# Antibody Fv variants against a Prevotellaceae DUF6984 protein

The target was a DUF6984 domain-containing protein from Prevotellaceae.

Target sequence: MAIEYKNTIRRPTLEELLLIEYLAQKGQYRLEADWQQSIWVEPITEERMGPIAIAMNNGVPQKNIRSYWIADCHFYDEDGMGVAAYLLVDGTRSLCELDLWKYDDTEILSLPSSTDKFEDIPMGKSFKRW

Starting Fv, numbered sequentially along each chain: VH: EVQLQQSGAELVKPGASVKISCKASGYVFTLHTMNWVKQSRGKSLEWIGYIEPRIGETNYNQRFKGKATLTVDKSSSTAYIQLNSLTSEDSAVYYCARQMHRFNGILDYWGQGTSVTVSS VL: DIVMTQTTSSLSASLGDRVTISCRASQDIEEYLNWYQQKPDGTVKLLLYYTDILYSGVPSRFSGSGSGTDYSLTISNLEPEDIATYYCQQDYSDTVTFGGGTKLEIK

A model of the two together, with the target as the first chain:
């Protein structure tokens, strides 16, 4: 047994990988050639789709760490409501979270399966970095 | 239903401390930063600071550093403010207010307020 | 700190009127300006954020405008429930500040 993960820790879905890769490129974060083989995630919310903690290089995802925003984008959910997505790094500049905020604060229904659905955050939904 | 229920009114003597609670329900407590706001009688709202519940990281208005201490108890979904070395200038209503998202300062839900009266 | 100024501290109007409440920032805040309603019982609610985005459940008779340093809240077709104090607030900087408030009374 190389690494023993609890059952809430999983591989990203194809849609999660797509969004992470898009945001990493937008944030000028270098992904190694086979990064998809060593990434693990853990949902931060138990009962609905939402933010996920990320660990690179077969690490263990951490839910309660200080993190730093590096890229964002926007997409529309199945119900037509906008969702902002944020990619974050930890204190070592390793990916640590994909944050998702649906603008009406309702449950996110799905993530897009195509990069042509990803847009810049619309005027009025853009967050200023603090 | 998002709700922020604050503890009851406080009557305290100068020099004492007080701790106000803000019990959150109807949302995932760790996804939203909690803010505290002071309102002196008949006057404007004054931002005290916020606490991010996941790691307990705080950011204070400079005017309240040393006066206010913000904490959370994640297991009970409760935020707290402690006010120290009270004077009559600390007499006010204190609100907790939920931040819409951790990267903005938009306060979408507010507690009912807690009145603090400092008298000798 | 960014100073938010609401020059009019009190405003009196009739039911059905249109009123405009002004808010000025001491520097450009790039439309990072929010509006709150405080009822006489102390209840505070978000009305608008980012200058002109209406918060969910807020009646459409509330609207906002502005840019740079000058912002306003417009309430059309005043109703009795609009008796309140209205506060602007900037979230442009990491030190949030509020305006002094404008108390609206129905005569």
């Amino acid at each position: 047994m190389a690494i023993e993960y609890k059952n809430t820790i999983r591989r990203p879905t194809l849609e999660e990988l797509l969004l992470i890769e898009y945001l990493a490129q937008k944030g000028q974060y270098r992904l190694e050639a086979d990064w998809q083989q060593s990434i693990w995630v853990e949902p931060i919310t138990e009962e609905r789709m939402g933010p996920i903690a990320i660990a690179m290089n077969n690490g263990v995802p951490q839910k309660n760490i200080r993190s730093y925003w590096i890229a964002d984008c926007h997409f529309y959910d199945e119900d037509g409501m906008g969702v902002a997505a944020y990619l974050l790094v930890d204190g070592t500049r390793s990916l640590c979270e994909l944050d998702l905020w649906k603008y009406d604060d309702t449950e996110i229904l799905s993530l897009p399966s195509s990069t042509d659905k990803f847009e810049d955050i619309p005027m009025g939904k853009s967050f200023k970095r603090w | 239903e998002v709700q922020l229920q604050q503890s009851g009114a406080e009557l305290v003597k100068p020099g004492a401390s007080v701790k106000i609670s803000c019990k959150a329900s109807g949302y995932v407590f760790t996804l939203h930063t909690m803010n505290w706001v002071k309102q002196s009688r008949g006057k404007s709202l004054e931002w005290i600071g916020y606490i991010e519940p996941r790691i307990g990281e705080t950011n204070y208005n400079q005017r309240f550093k040393g006066k206010a201490t913000l904490t959370v108890d994640k297991s009970s979904s409760t935020a707290y403010i402690q006010l120290n070395s009270l004077t009559s200038e600390d007499s006010a209503v204190y609100y907790c207010a939920r931040q819409m998202h951790r990267f903005n300062g938009i306060l979408d839900y507010w507690g009912q307020g807690t009145s603090v009266t400092v008298s000798s | 700190d960014i100073v938010m100024t609401q020059t009019t501290s009190s405003l009196s109007a009739s039911l059905g009127d249109r009123v405009t409440i002004s808010c000025r920032a001491s520097q450009d805040i790039e439309e990072y300006l929010n509006w709150y309603q405080q009822k006489p019982d102390g209840t505070v609610k978000l009305l608008l954020y980012y200058t002109d985005i209406l918060y969910s459940g807020v009646p459409s008779r509330f609207s906002g405008s502005g840019s740079g340093t000058d912002y306003s809240l417009t309430i059309s077709n005043l109703e009795p429930e609009d008796i309140a104090t209205y506060y602007c607030q900037q979230d442009y900087s990491d030190t949030v500040t509020f305006g002094g408030g404008t108390k609206l009374e129905i005569k």

Every structure here was computed, and each binding outcome was judged from the modelled interface rather than measured.

## Round 1: VH L31→V/Y50→H

VH L31 in CDR-H1 rested against target T45 and P51, and VH Y50 in CDR-H2 against target W130. Shrinking both was predicted to be severely damaging, so the starting design remained the reference for comparison. The variant could not be placed reliably on the target. Lost nonpolar contact was a plausible cause, though neither edit could be singled out.

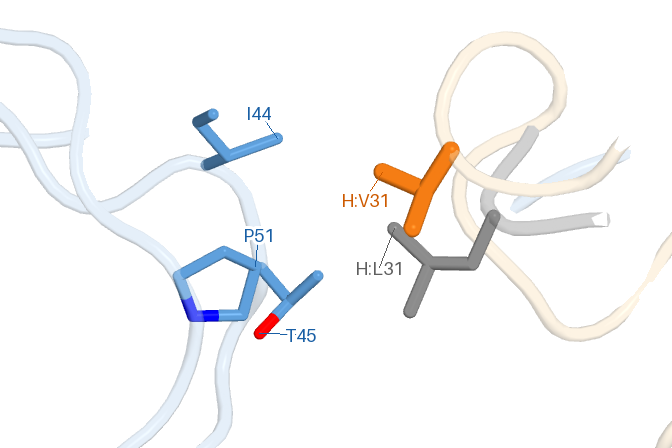
VH L31→V near target I44, T45 and P51, with the old side chain gray, the new one orange and target residues blue. Here and below, any dashes link polar atoms that lie close in one sampled model; the description keeps to bonds found in a majority of the models.

## Round 2: VH T30→I

VH T30 in CDR-H1 had no consistent partner on the target. Isoleucine was predicted to be advantageous and entered the reference. It only grazed target I44, so a more hydrophobic neighbour may have helped, but so light a contact explained little.

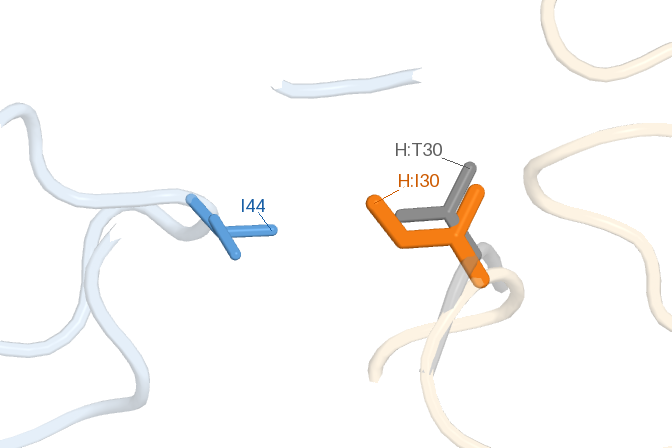
VH T30→I beside target I44.

## Round 3: VH F103→Q

VH F103 in CDR-H3 lay among the target aromatics W69, Y86 and F127. The prediction for glutamine was advantageous, and the edit was kept. Of those partners only F127 remained, and VH E57 also lost its packing against target R66. These losses did not explain the gain; perhaps a flexible, polar side chain was easier for the loop to accommodate.

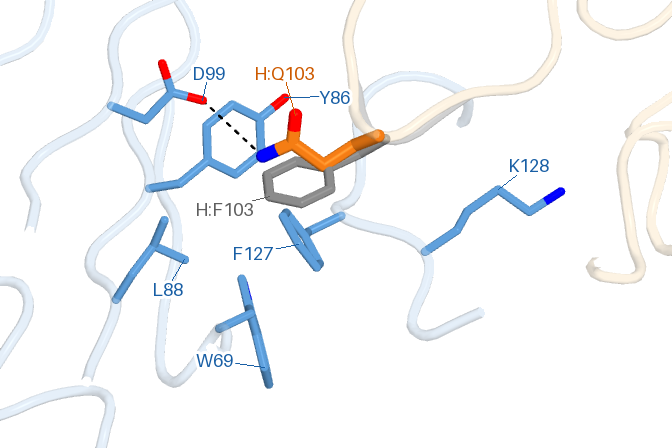
VH F103→Q with target W69, Y86, L88 and F127.

## Round 4: VH N104→S

VH N104 in CDR-H3 brushed target W101 and W130. Serine was predicted to be highly damaging and was dropped. It made only faint contact with target F127, while VH Y50 and VL D94 both came away from target W130. The asparagine may have mattered through loop shape more than direct contact.

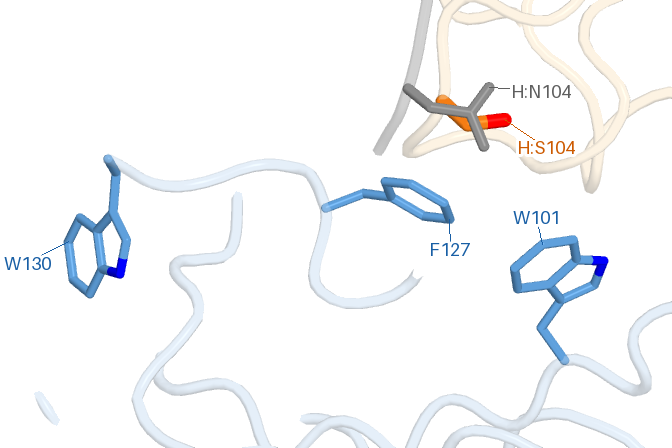
VH N104→S with target W101, F127 and W130.

## Round 5: VH D108→E/VL D91→P

VH D108 in CDR-H3 sat near the like-charged target D105. VL D91 in CDR-L3 held target K128 through a salt bridge and a backbone hydrogen bond. Together the edits were predicted to be advantageous, and both joined the reference.

VH E108 stayed near the same negative charge, and VL P91 had no lasting target contact. The pose shifted, bringing VH V2 and Y27 against target D105 and VH R102 against target W69. VH Y50 left target W130, VL Y50 left target M123, and VL Y49 lost its hydrogen bond to target K125. The benefit probably came from this reseating, which could not be assigned to either edit.

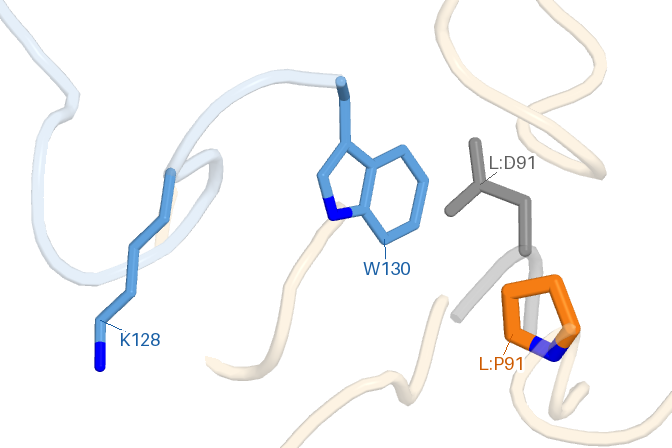
VL D91→P with target K128 and W130.

## Round 6: VH I55→M/Y109→T

VH I55 in CDR-H2 leaned on target N64 and I65, while VH Y109 in CDR-H3 just reached target D105. This pair was predicted to be severely damaging and was discarded. No dependable pose emerged. Losing either the branched isoleucine or the aromatic ring might have disturbed the fit.

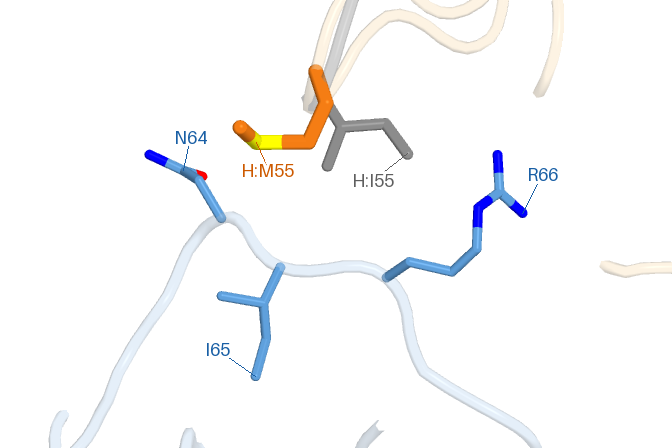
VH I55→M, overlaid on the reference pose, with target N64, I65 and R66.

## Round 7: VH Y109→I/VL Y49→S

VH Y109 lightly touched target D105, and the framework residue VL Y49 lay against target M123. Replacing both was predicted to be damaging, so the reference stood. Neither new residue held a target contact. VH R102 moved from target W69 to F127, and VH Q103 met target K125 and hydrogen-bonded to its backbone. These additions apparently did not make up for removing the two rings.

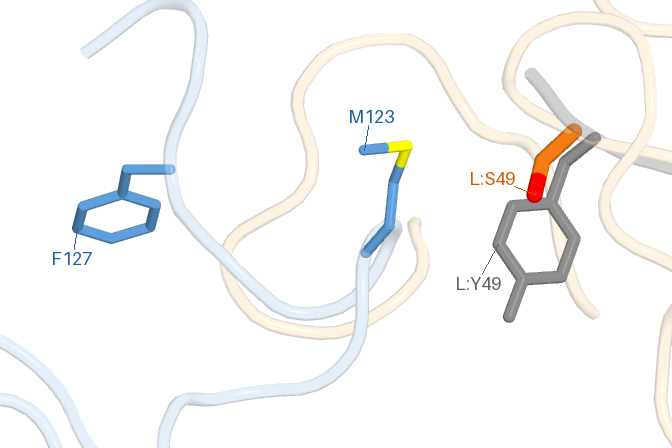
VL Y49→S with target M123 and F127.

## Round 8: VH H101→E/Q103→F

In CDR-H3, VH H101 nestled against target Y86 and W101 and hydrogen-bonded to target D99, while VH Q103 contacted target F127. The combination, predicted to be strongly damaging, was rejected.

VH E101 retained target W101 but put a negative charge beside D99, and VH F103 met target M123. VH H32 gained contact with target W101, and VH R102 lost target W69. Trading a hydrogen bond for repulsion probably hurt, although the variant also undid the favorable edit of round 3.

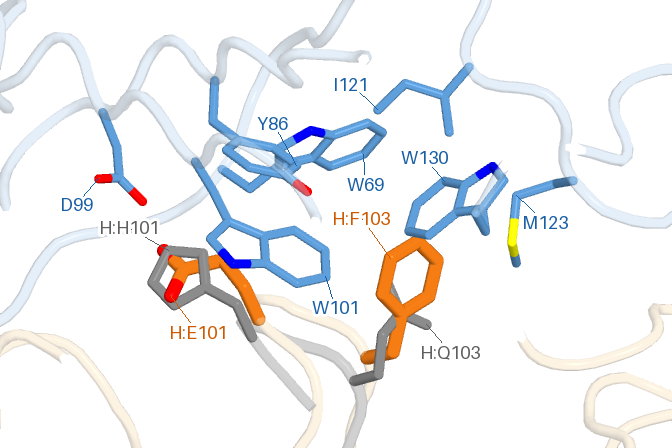
VH H101→E/Q103→F with target Y86, D99, W101 and M123.

## Round 9: VL I53→W

VL I53 in CDR-L2 touched target M123. Tryptophan was predicted to be tolerated, with essentially no change, and the reference kept isoleucine. The larger ring covered target P122 as well as M123, suggesting room for bulk but little reward for it.

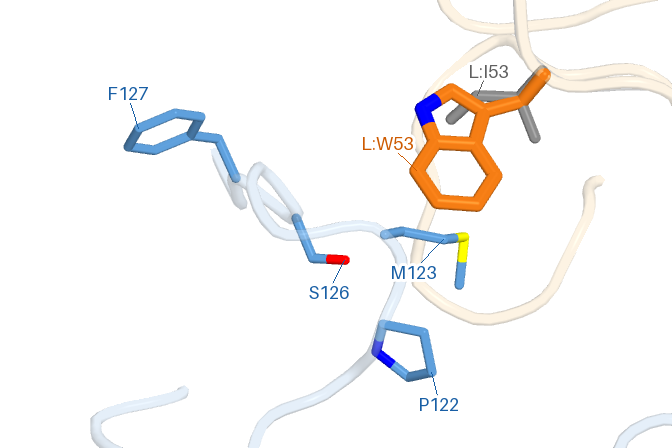
VL I53→W beside target P122 and M123.

## Round 10: VH L31→N/VL Y49→F

VH L31 contacted target T45 and P51, and VL Y49 contacted target M123. The predicted effect was very damaging, and neither edit was retained.

VH N31 hydrogen-bonded to target E47 instead, while VL F49 stayed on target M123. Contacts formed between VH I30 and target T45, VH I55 and target R66, and VL Y32 and target K125, but VH V2 and Y27 left target D105. Together with round 1, this suggested that leucine's nonpolar reach mattered, though it was never edited alone.

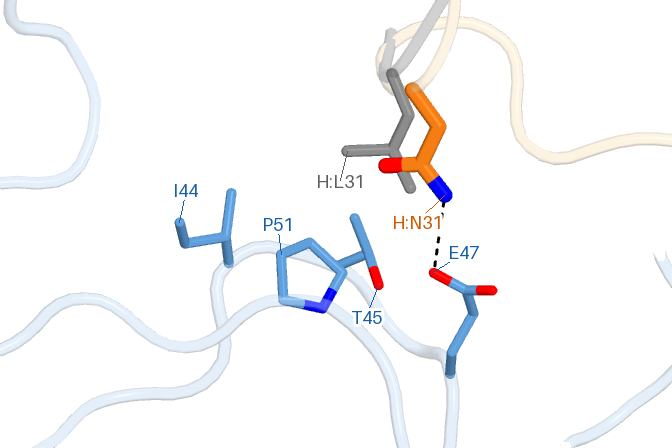
VH L31→N with target T45, E47 and P51.

## Round 11: VH R102→I

VH R102 in CDR-H3 stretched along target W69, Y86, L88 and D99, forming salt bridges with target E97 and D99. Isoleucine was predicted to be damaging and was set aside. It reached only target Y86. Arginine probably suited this mixed surface because its long stem could cover hydrophobic residues while its positive tip paired with the acids.

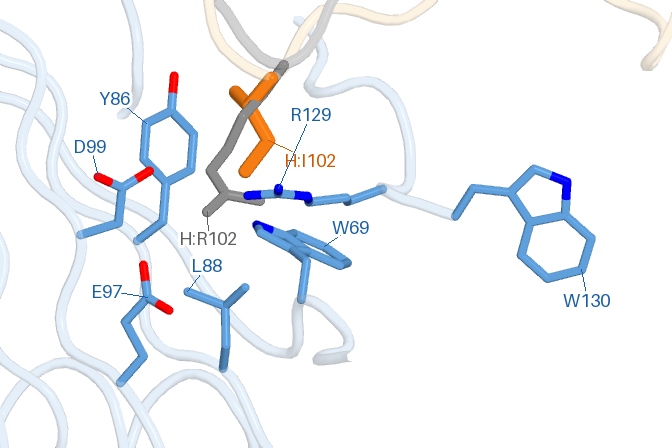
VH R102→I with target W69, Y86, L88, E97 and D99.

## Round 12: VL Y50→W

VL Y50 in CDR-L2 lay across target K125, S126 and F127. Enlarging it was predicted to be damaging, so tyrosine stayed. Tryptophan settled on target M123 and G124 in a shifted pose. VH V28 traded target T45 and E47 for R48, VH R102 traded target W69 for a hydrogen bond to S67, and VH H32 hydrogen-bonded to target D105. The bigger ring seemed to push the whole Fv into a poorer fit.

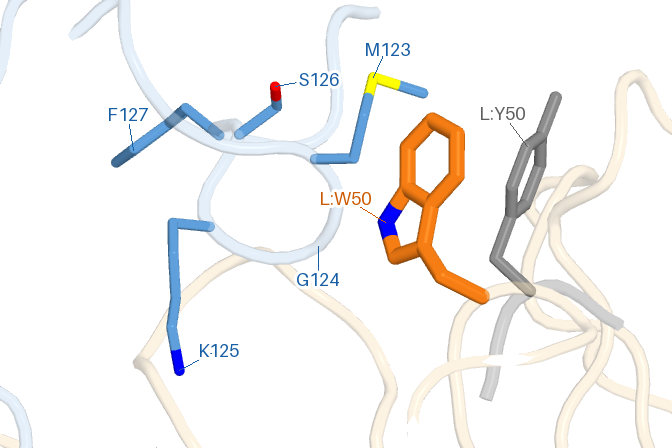
VL Y50→W along target M123 to F127.

## Round 13: VH I106→E

VH I106 in CDR-H3 made glancing contact with target F127. Glutamate was predicted to be severely damaging and was not adopted. The modelled placement was too uncertain to interpret, but a charge at this hydrophobic position may have unsettled the loop.

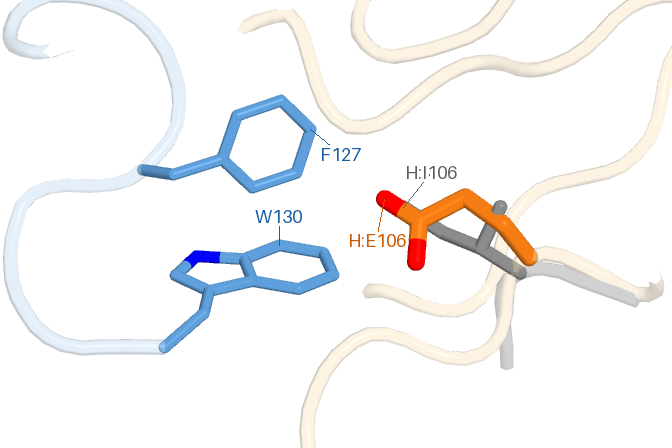
VH I106→E, superimposed on the reference pose, with target F127 and W130.

## Round 14: VL Y32→F/Y49→I

VL Y32 in CDR-L1 skimmed target S126, and VL Y49 rested on target M123. Predicted to be damaging, the pair left the reference unchanged. VL F32 met target R129 and W130, VL I49 met target G124, and VL Y50 picked up target M123. VH H32 hydrogen-bonded to target D105, and VH R102 swapped target W69 for F127. That swap echoed round 7, so the VL Y49 ring may have helped position CDR-H3, though neither round isolated it.

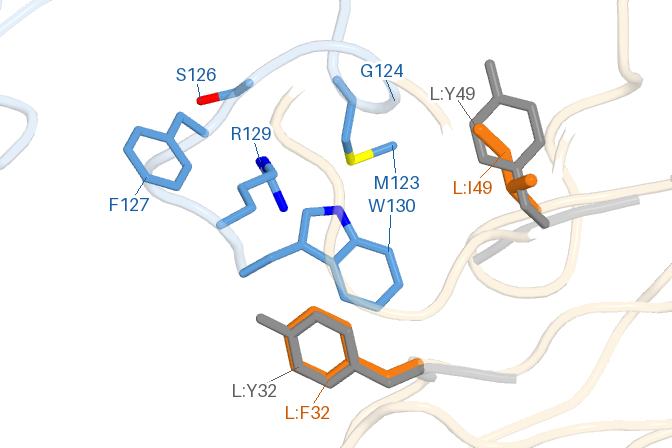
VL Y32→F/Y49→I with target M123, G124, S126, R129 and W130.

## Round 15: VH R98→D/Q103→H

VH R98 in CDR-H3 formed a salt bridge with target D105, and VH Q103 touched target F127. These edits were predicted to be highly damaging and were discarded. The Fv took a different pose, with VH D98 lacking a stable partner and VH H103 lying against target W69 and hydrogen-bonding to it and target D72. Reversing the charge opposite an acid was a likely cause, but the histidine may have contributed.

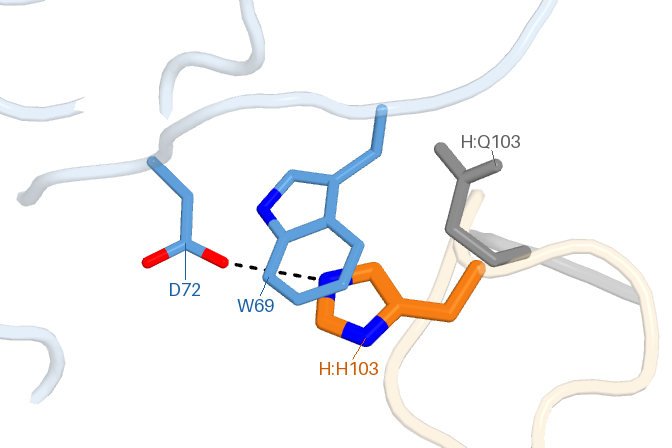
VH Q103→H with target W69 and D72, the reference binder overlaid on the new pose.

## The best design and what the target favored

The best design came from round 5 and carried VH T30→I/F103→Q/D108→E and VL D91→P. Together these edits were predicted to be strongly advantageous over the start, with a confidently modelled interface.

Final Fv: VH: EVQLQQSGAELVKPGASVKISCKASGYVFILHTMNWVKQSRGKSLEWIGYIEPRIGETNYNQRFKGKATLTVDKSSSTAYIQLNSLTSEDSAVYYCARQMHRQNGILEYWGQGTSVTVSS VL: DIVMTQTTSSLSASLGDRVTISCRASQDIEEYLNWYQQKPDGTVKLLLYYTDILYSGVPSRFSGSGSGTDYSLTISNLEPEDIATYYCQQPYSDTVTFGGGTKLEIK

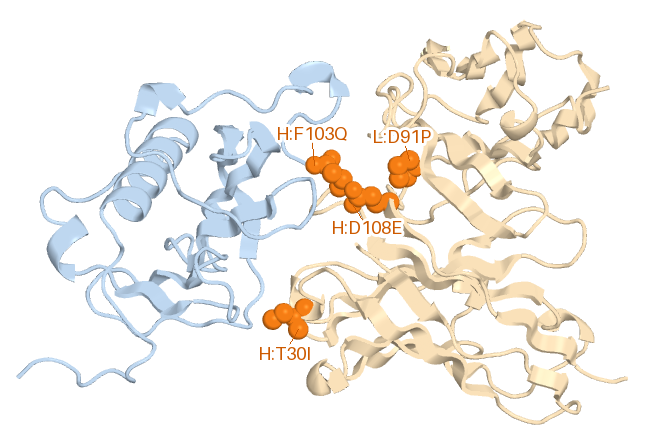
The final complex, with the target pale blue, the binder pale orange and side chains differing from the start as orange spheres.

The predictions favored a CDR-H3 matched to an acidic, aromatic surface: arginine at VH 102 for target E97 and D99, histidine at VH 101 for target Y86, D99 and W101, and arginine at VH 98 for target D105. In the same loop they preferred glutamine to phenylalanine at VH 103, and favored asparagine at VH 104 and hydrophobic isoleucine at VH 106 despite their light contacts.

Around that core, the favored design kept nonpolar VH L31 on target T45 and P51, VH I55 on target N64 and I65, and aromatic VL Y49 and Y50 along target M123 to F127. Support for VH L31, I55, R98 and H101 and VL Y49 came only from paired edits. Never varied were VH M100, which lay against target W101, and VH R54 and E57, which formed salt bridges with target E97 and R66 respectively.

The predictions argued against acids at VH 98, 101 and 106, shorter or more polar replacements for VH L31, and extra bulk at VL 50, although VL 53 accepted it. Added contacts alone were a poor guide, since several variants gained them and were still predicted to bind less well.